# Designing a nanobody against S100-A10

The target is protein S100-A10, a small member of the S100 family best known as a partner of annexin A2.

Target sequence: MPSQLEHAMETLMFTFHKYAGDKEHLAKEDLRALMDKEFPGFLENQRDPNALDRILRDVEQSRDGRVGFQGFFSLVAGLTIACN

Starting nanobody: QVQLQESGGGLVQAGGSLRLSCAASGRTDSTNQMAWFRQTPGKEREFVAAINKSGDRTLYADSVKGRLTISRGNAKNTVSLQMNVLKPDDTAVYYCAAITLVGLEIKKYWGQGTQVTVSS

The site spans a target helix bearing H7, E10, F14, H17 and K18, the loop from G21 to E24, and a helical patch around F69. The binder starts with CDR2 near the target's E10 and F14, CDR3 near H17 and F69, and framework residues against the loop. Numbering is sequential along each chain and follows no antibody scheme.

All structures and outcomes here are computed, and none has been confirmed by experiment. Mutations are always in the binder, and each mutant is compared with the reference, the best design so far.

## L59I + L104D

What happens with isoleucine at CDR2 position 59 and aspartate at CDR3 position 104?

Prediction: Modelled affinity is about the same, so the starting design remains the reference. I59 keeps leucine's contact with target F14 but loses K18. L104 rested against target Q70, which D104 only grazes.

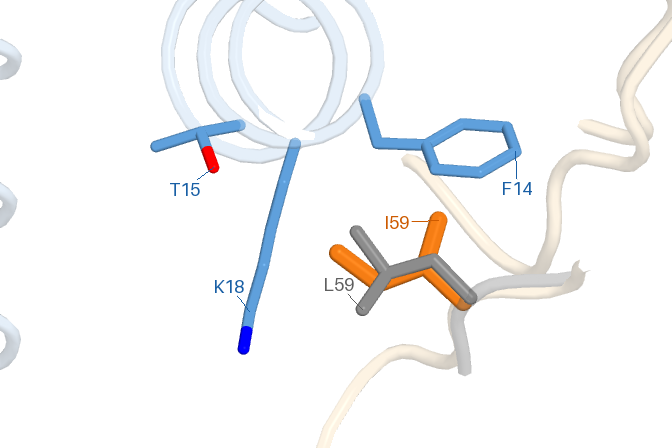
L59I, with the old side chain in gray, the new one in orange and target residues F14, T15 and K18 in blue. In every panel, a dashed line is a polar contact in that particular model; a bond that most other predictions lack is treated as absent in the text.

## R57N

How does asparagine compare with arginine at CDR2 position 57?

Prediction: R57N has higher predicted affinity and becomes the reference. Arginine formed a salt bridge with target E10 and hydrogen bonds to T11 and the H7 backbone. Asparagine keeps the H7 contacts, hydrogen-bonds to E10 and meets F14, while binder D56 gains a bond to target H7. A compact amide may fit this helix well enough to outweigh the lost salt bridge.

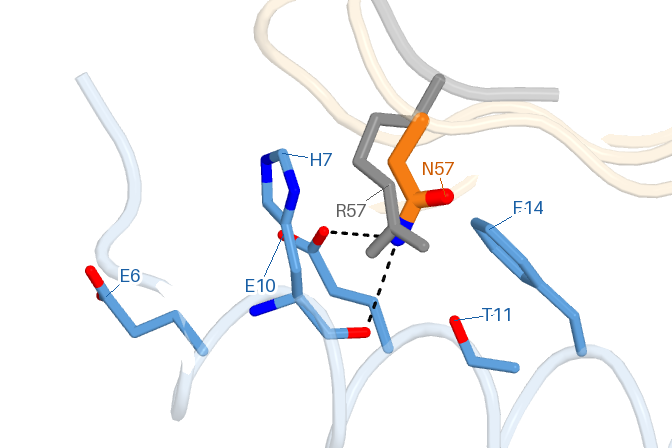
R57N beside target H7, E10, T11 and F14.

## L59V

What does shortening L59 to valine do?

Prediction: The mutant is less likely to bind, by the model. Valine still touches target F14 but no longer reaches K18, and contacts gained elsewhere do not compensate. Reach may matter, although the earlier isoleucine mutant lost K18 without a net penalty.

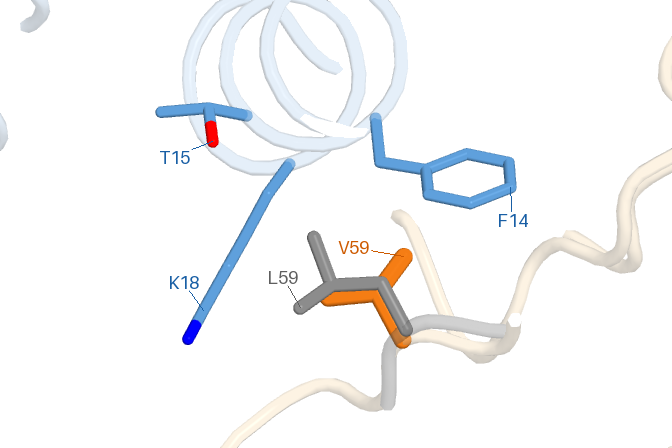
L59V with target F14, T15 and K18.

## N52V

What if valine replaces N52 in CDR2?

Prediction: Predicted affinity is lower. Valine lies against target E10 and F14 but cannot make asparagine's hydrogen bond to E10, and binder D56 loses its bond to target H7. The target's carboxylate probably prefers a hydrogen-bond donor beside it.

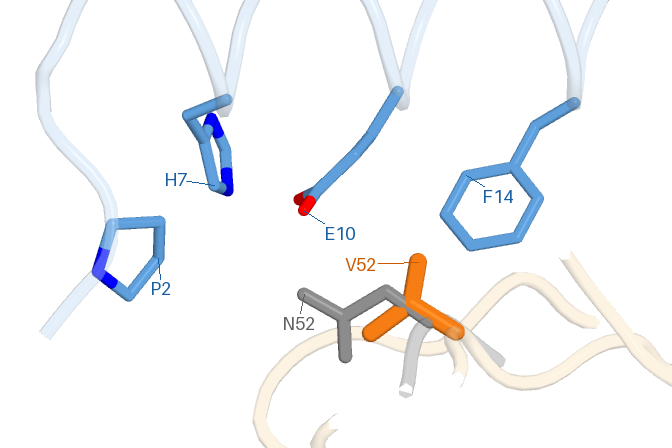
N52V with target P2, H7, E10 and F14.

## T58F

How does phenylalanine fare in place of T58 in CDR2?

Prediction: Computed affinity is essentially unchanged, and T58 stays. Both side chains only skim target F14, so the ring adds little to the interface.

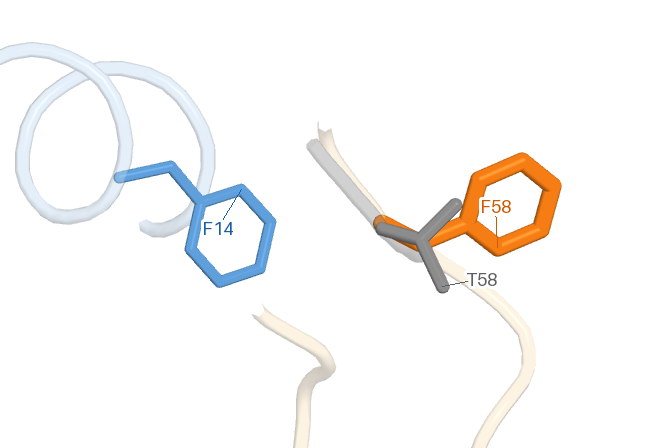
T58F near target F14.

## N57K

What follows from changing N57 to lysine?

Prediction: The model makes binding less likely. Asparagine engaged target H7, E10 and F14, but the lysine mutant cannot be placed reliably. Its contacts are unknown, including any charge pairing with E10.

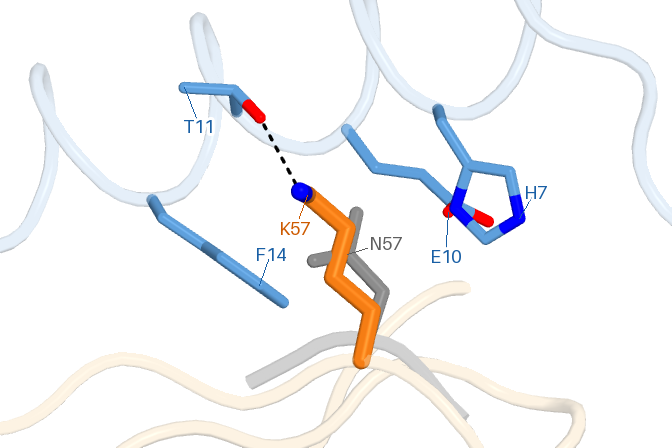
N57K with target H7, E10, T11 and F14.

## N57Y + T58D

What about tyrosine at 57 together with aspartate at 58?

Prediction: The pair lowers predicted affinity. It removes the amide that bonded to target H7 and E10, and no dependable arrangement of the complex emerges. Neither mutation can be blamed separately.

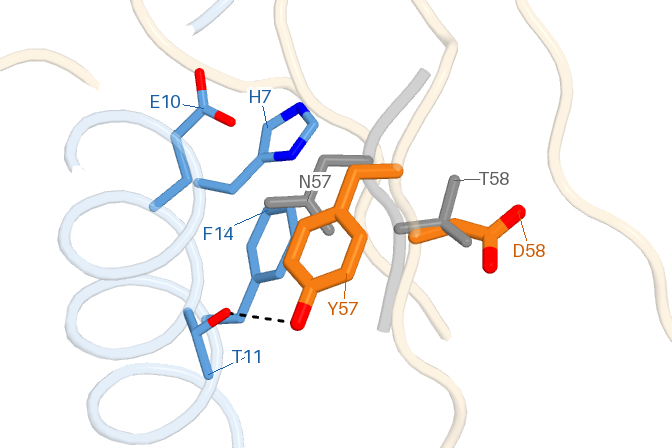
N57Y + T58D with target H7, E10, T11 and F14.

## N57F

How does phenylalanine alone do at position 57?

Prediction: This mutant is far less likely to bind, by the model. Its placement is uncertain, so any explanation is an inference: the ring is bulky and cannot replace asparagine's hydrogen bonds to target H7 and E10.

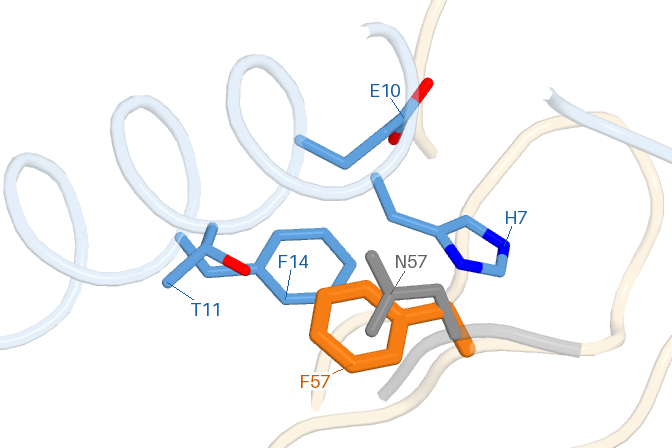
N57F with target H7, E10, T11 and F14.

## E105M

What happens when methionine replaces E105 in CDR3?

Prediction: Expected affinity is lower. Glutamate sat against target G68 and hydrogen-bonded to the F69 backbone, whereas methionine finds no lasting contact. Binder R45 and F47 also lose touch with target D22 and H17, respectively. The glutamate may help anchor CDR3.

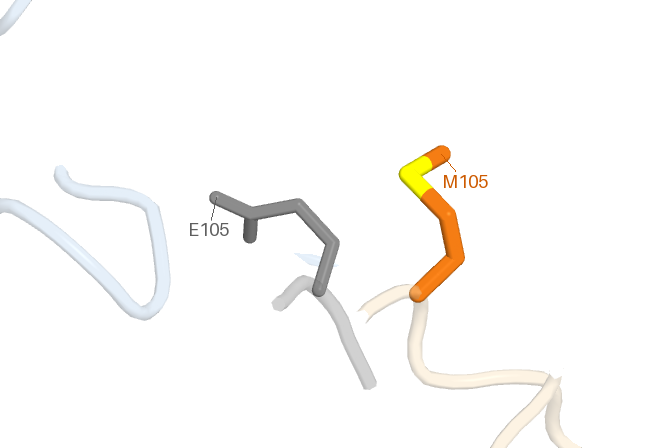
E105M, with the old binder laid onto the new pose and no target residue close enough to draw.

## I106L + K108Y

What do leucine at 106 and tyrosine at 108 do together in CDR3?

Prediction: Binding is about as likely as before, by the model, and neither mutation is kept. L106 retains target F16 and F69 but loses H17. Y108 trades lysine's bond to the target K23 backbone for one to H17 and also touches E24. Gains and losses may cancel.

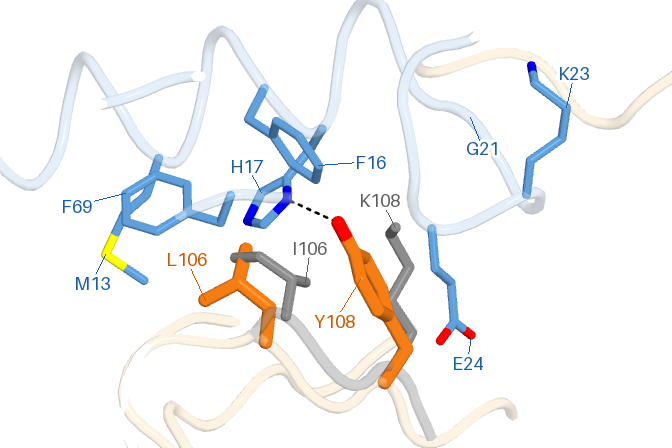
I106L + K108Y with target F16, H17, K23, E24 and F69.

## L104W

What if L104 in CDR3 becomes tryptophan?

Prediction: Predicted affinity is much higher, and the reference now carries R57N + L104W. In the previous reference, leucine only brushed target F69 and Q70. Tryptophan settles against both and reaches F73, plausibly because its broad ring suits this aromatic patch. Elsewhere, binder N57 gains a hydrogen bond to target T11, and binder L101 meets target F69.

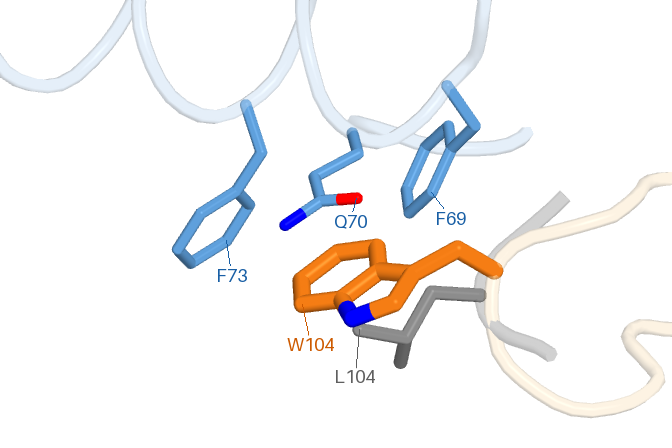
L104W with target F69, Q70 and F73.

## L59D + K108V

How does the binder fare with aspartate at 59 and valine at 108?

Prediction: Modelled affinity is far lower. D59 keeps target F14 and forms a salt bridge with K18, but binder D62 loses its own bridge to that lysine. V108 gives up hydrogen bonds to the target G21 and K23 backbones while bonding to E24 through its own backbone. Binder W104 also loses target F73. Either mutation could be responsible, and a new salt bridge evidently guarantees no net gain.

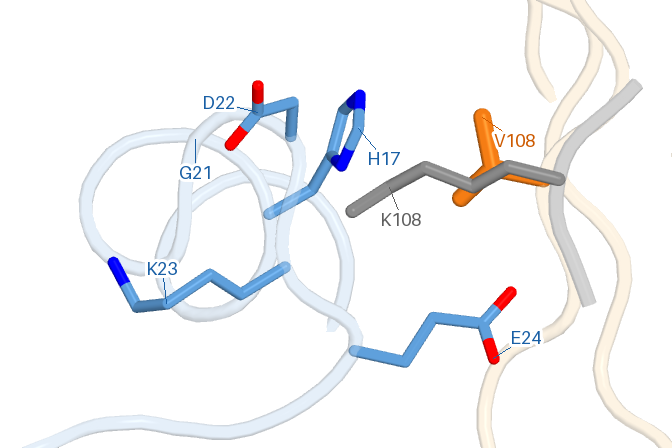
K108V with target H17, G21, D22, K23 and E24.

## W104S

What does exchanging W104 for serine do?

Prediction: Predicted affinity holds roughly level, and W104 stays. Serine loses target F73 and scarcely reaches F69 and Q70. The contacts do not explain this result, which cautions against crediting tryptophan's earlier gain to ring packing alone.

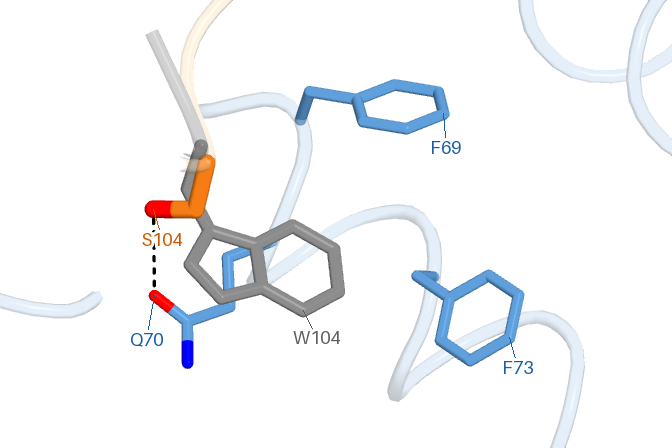
W104S with target F69, Q70 and F73.

## N57R + K108Y

What if arginine returns to 57 alongside tyrosine at 108?

Prediction: By the model, binding becomes far less likely. The replaced residues bonded to the target's helix and loop, and the mutant has no trustworthy placement. Arginine was already less favored than asparagine, but its share of this loss cannot be isolated.

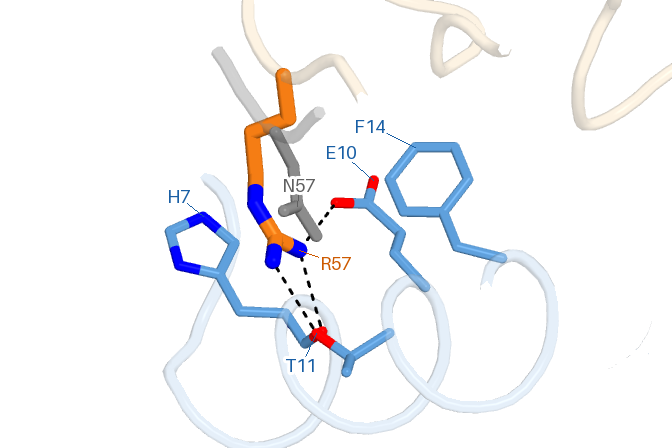
N57R with target H7, E10, T11 and F14.

## L59F

How does phenylalanine compare with leucine at 59?

Prediction: L59F gives lower computed affinity. The ring touches target F14 and K18, as leucine did, but binder F47 loses target H17 and binder N57 loses its bond to target T11. The different shape may unsettle neighboring contacts.

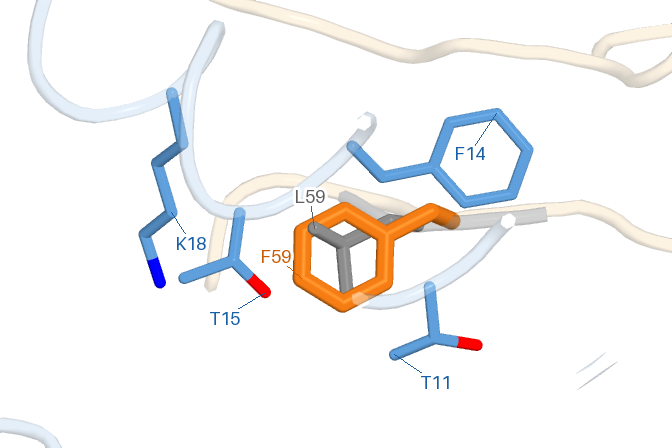
L59F with target T11, F14, T15 and K18.

## S54Y + I106F

What comes of tyrosine at CDR2 position 54 plus phenylalanine at CDR3 position 106?

Prediction: Predicted affinity is higher, and both mutations join the reference. Y54 rests on target P2, as serine did. F106 keeps isoleucine's contacts with target F16, H17 and F69 and adds M13. The gain comes even though binder N57 loses target F14 and binder K108 loses its bonds to the target G21 and K23 backbones. Fuller hydrophobic packing at 106 is a plausible cause, but neither mutation is tested alone.

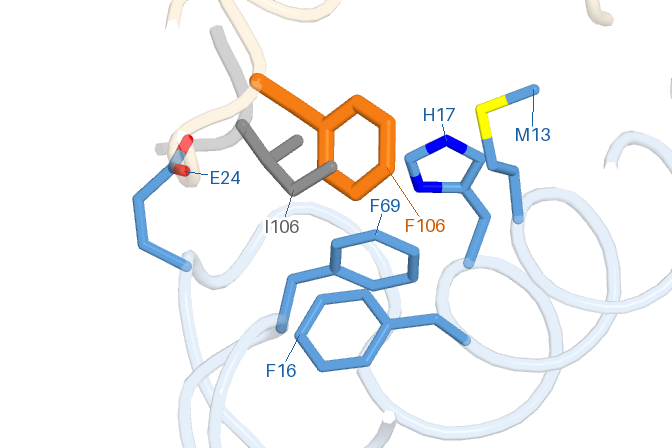
I106F with target M13, F16, H17, E24 and F69.

## W104Y

How does tyrosine fare in place of W104?

Prediction: The mutant is less likely to bind, by the model. Tryptophan covered target F69, Q70 and F73, whereas tyrosine only grazes Q70. Serine lost similar contacts without penalty, so lost packing is an incomplete explanation.

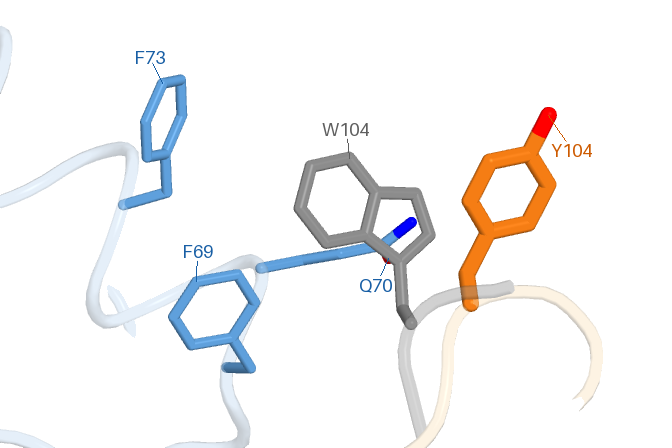
W104Y with target F69, Q70 and F73.

## R57N + L104W + S54Y + I106F

The best design overall carries these mutations. Its predicted affinity is far higher than the starting nanobody's, and its interface is modelled with confidence.

Final sequence: QVQLQESGGGLVQAGGSLRLSCAASGRTDSTNQMAWFRQTPGKEREFVAAINKYGDNTLYADSVKGRLTISRGNAKNTVSLQMNVLKPDDTAVYYCAAITLVGWEFKKYWGQGTQVTVSS

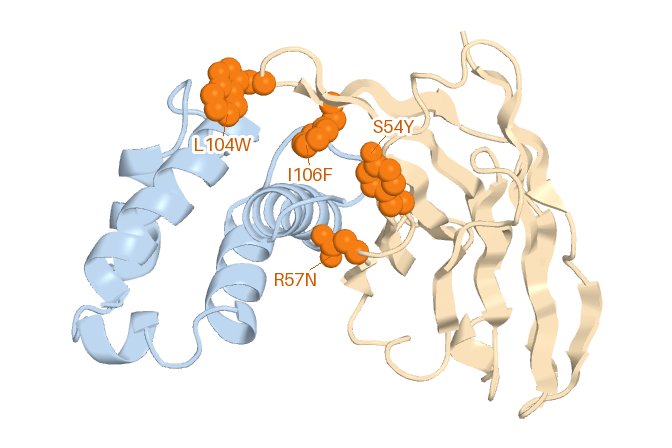
The whole final complex, with the target in pale blue, the binder in pale orange and side chains that differ from the start as orange spheres.

## What this target wants from a binder

Facing target H7, E10 and T11, the predictions favor compact hydrogen-bonding side chains, with asparagine at binder positions 52 and 57. Over target F14 and K18, nothing tried improves on binder L59.

In CDR3, they favor F106 against target M13, F16, H17 and F69, at least when paired with binder Y54. Tryptophan is the choice at 104, against target F69, Q70 and F73, although serine does about as well. Binder E105 is worth retaining, probably for its bond to the target backbone. In the final model, binder D62 also forms salt bridges with target K18 and K37, and binder K108 with target E24.

The predictions argue against long basic or aromatic residues at binder position 57, valine at 52, valine or phenylalanine at 59, tyrosine at 104, methionine at 105, and the combination L59D + K108V.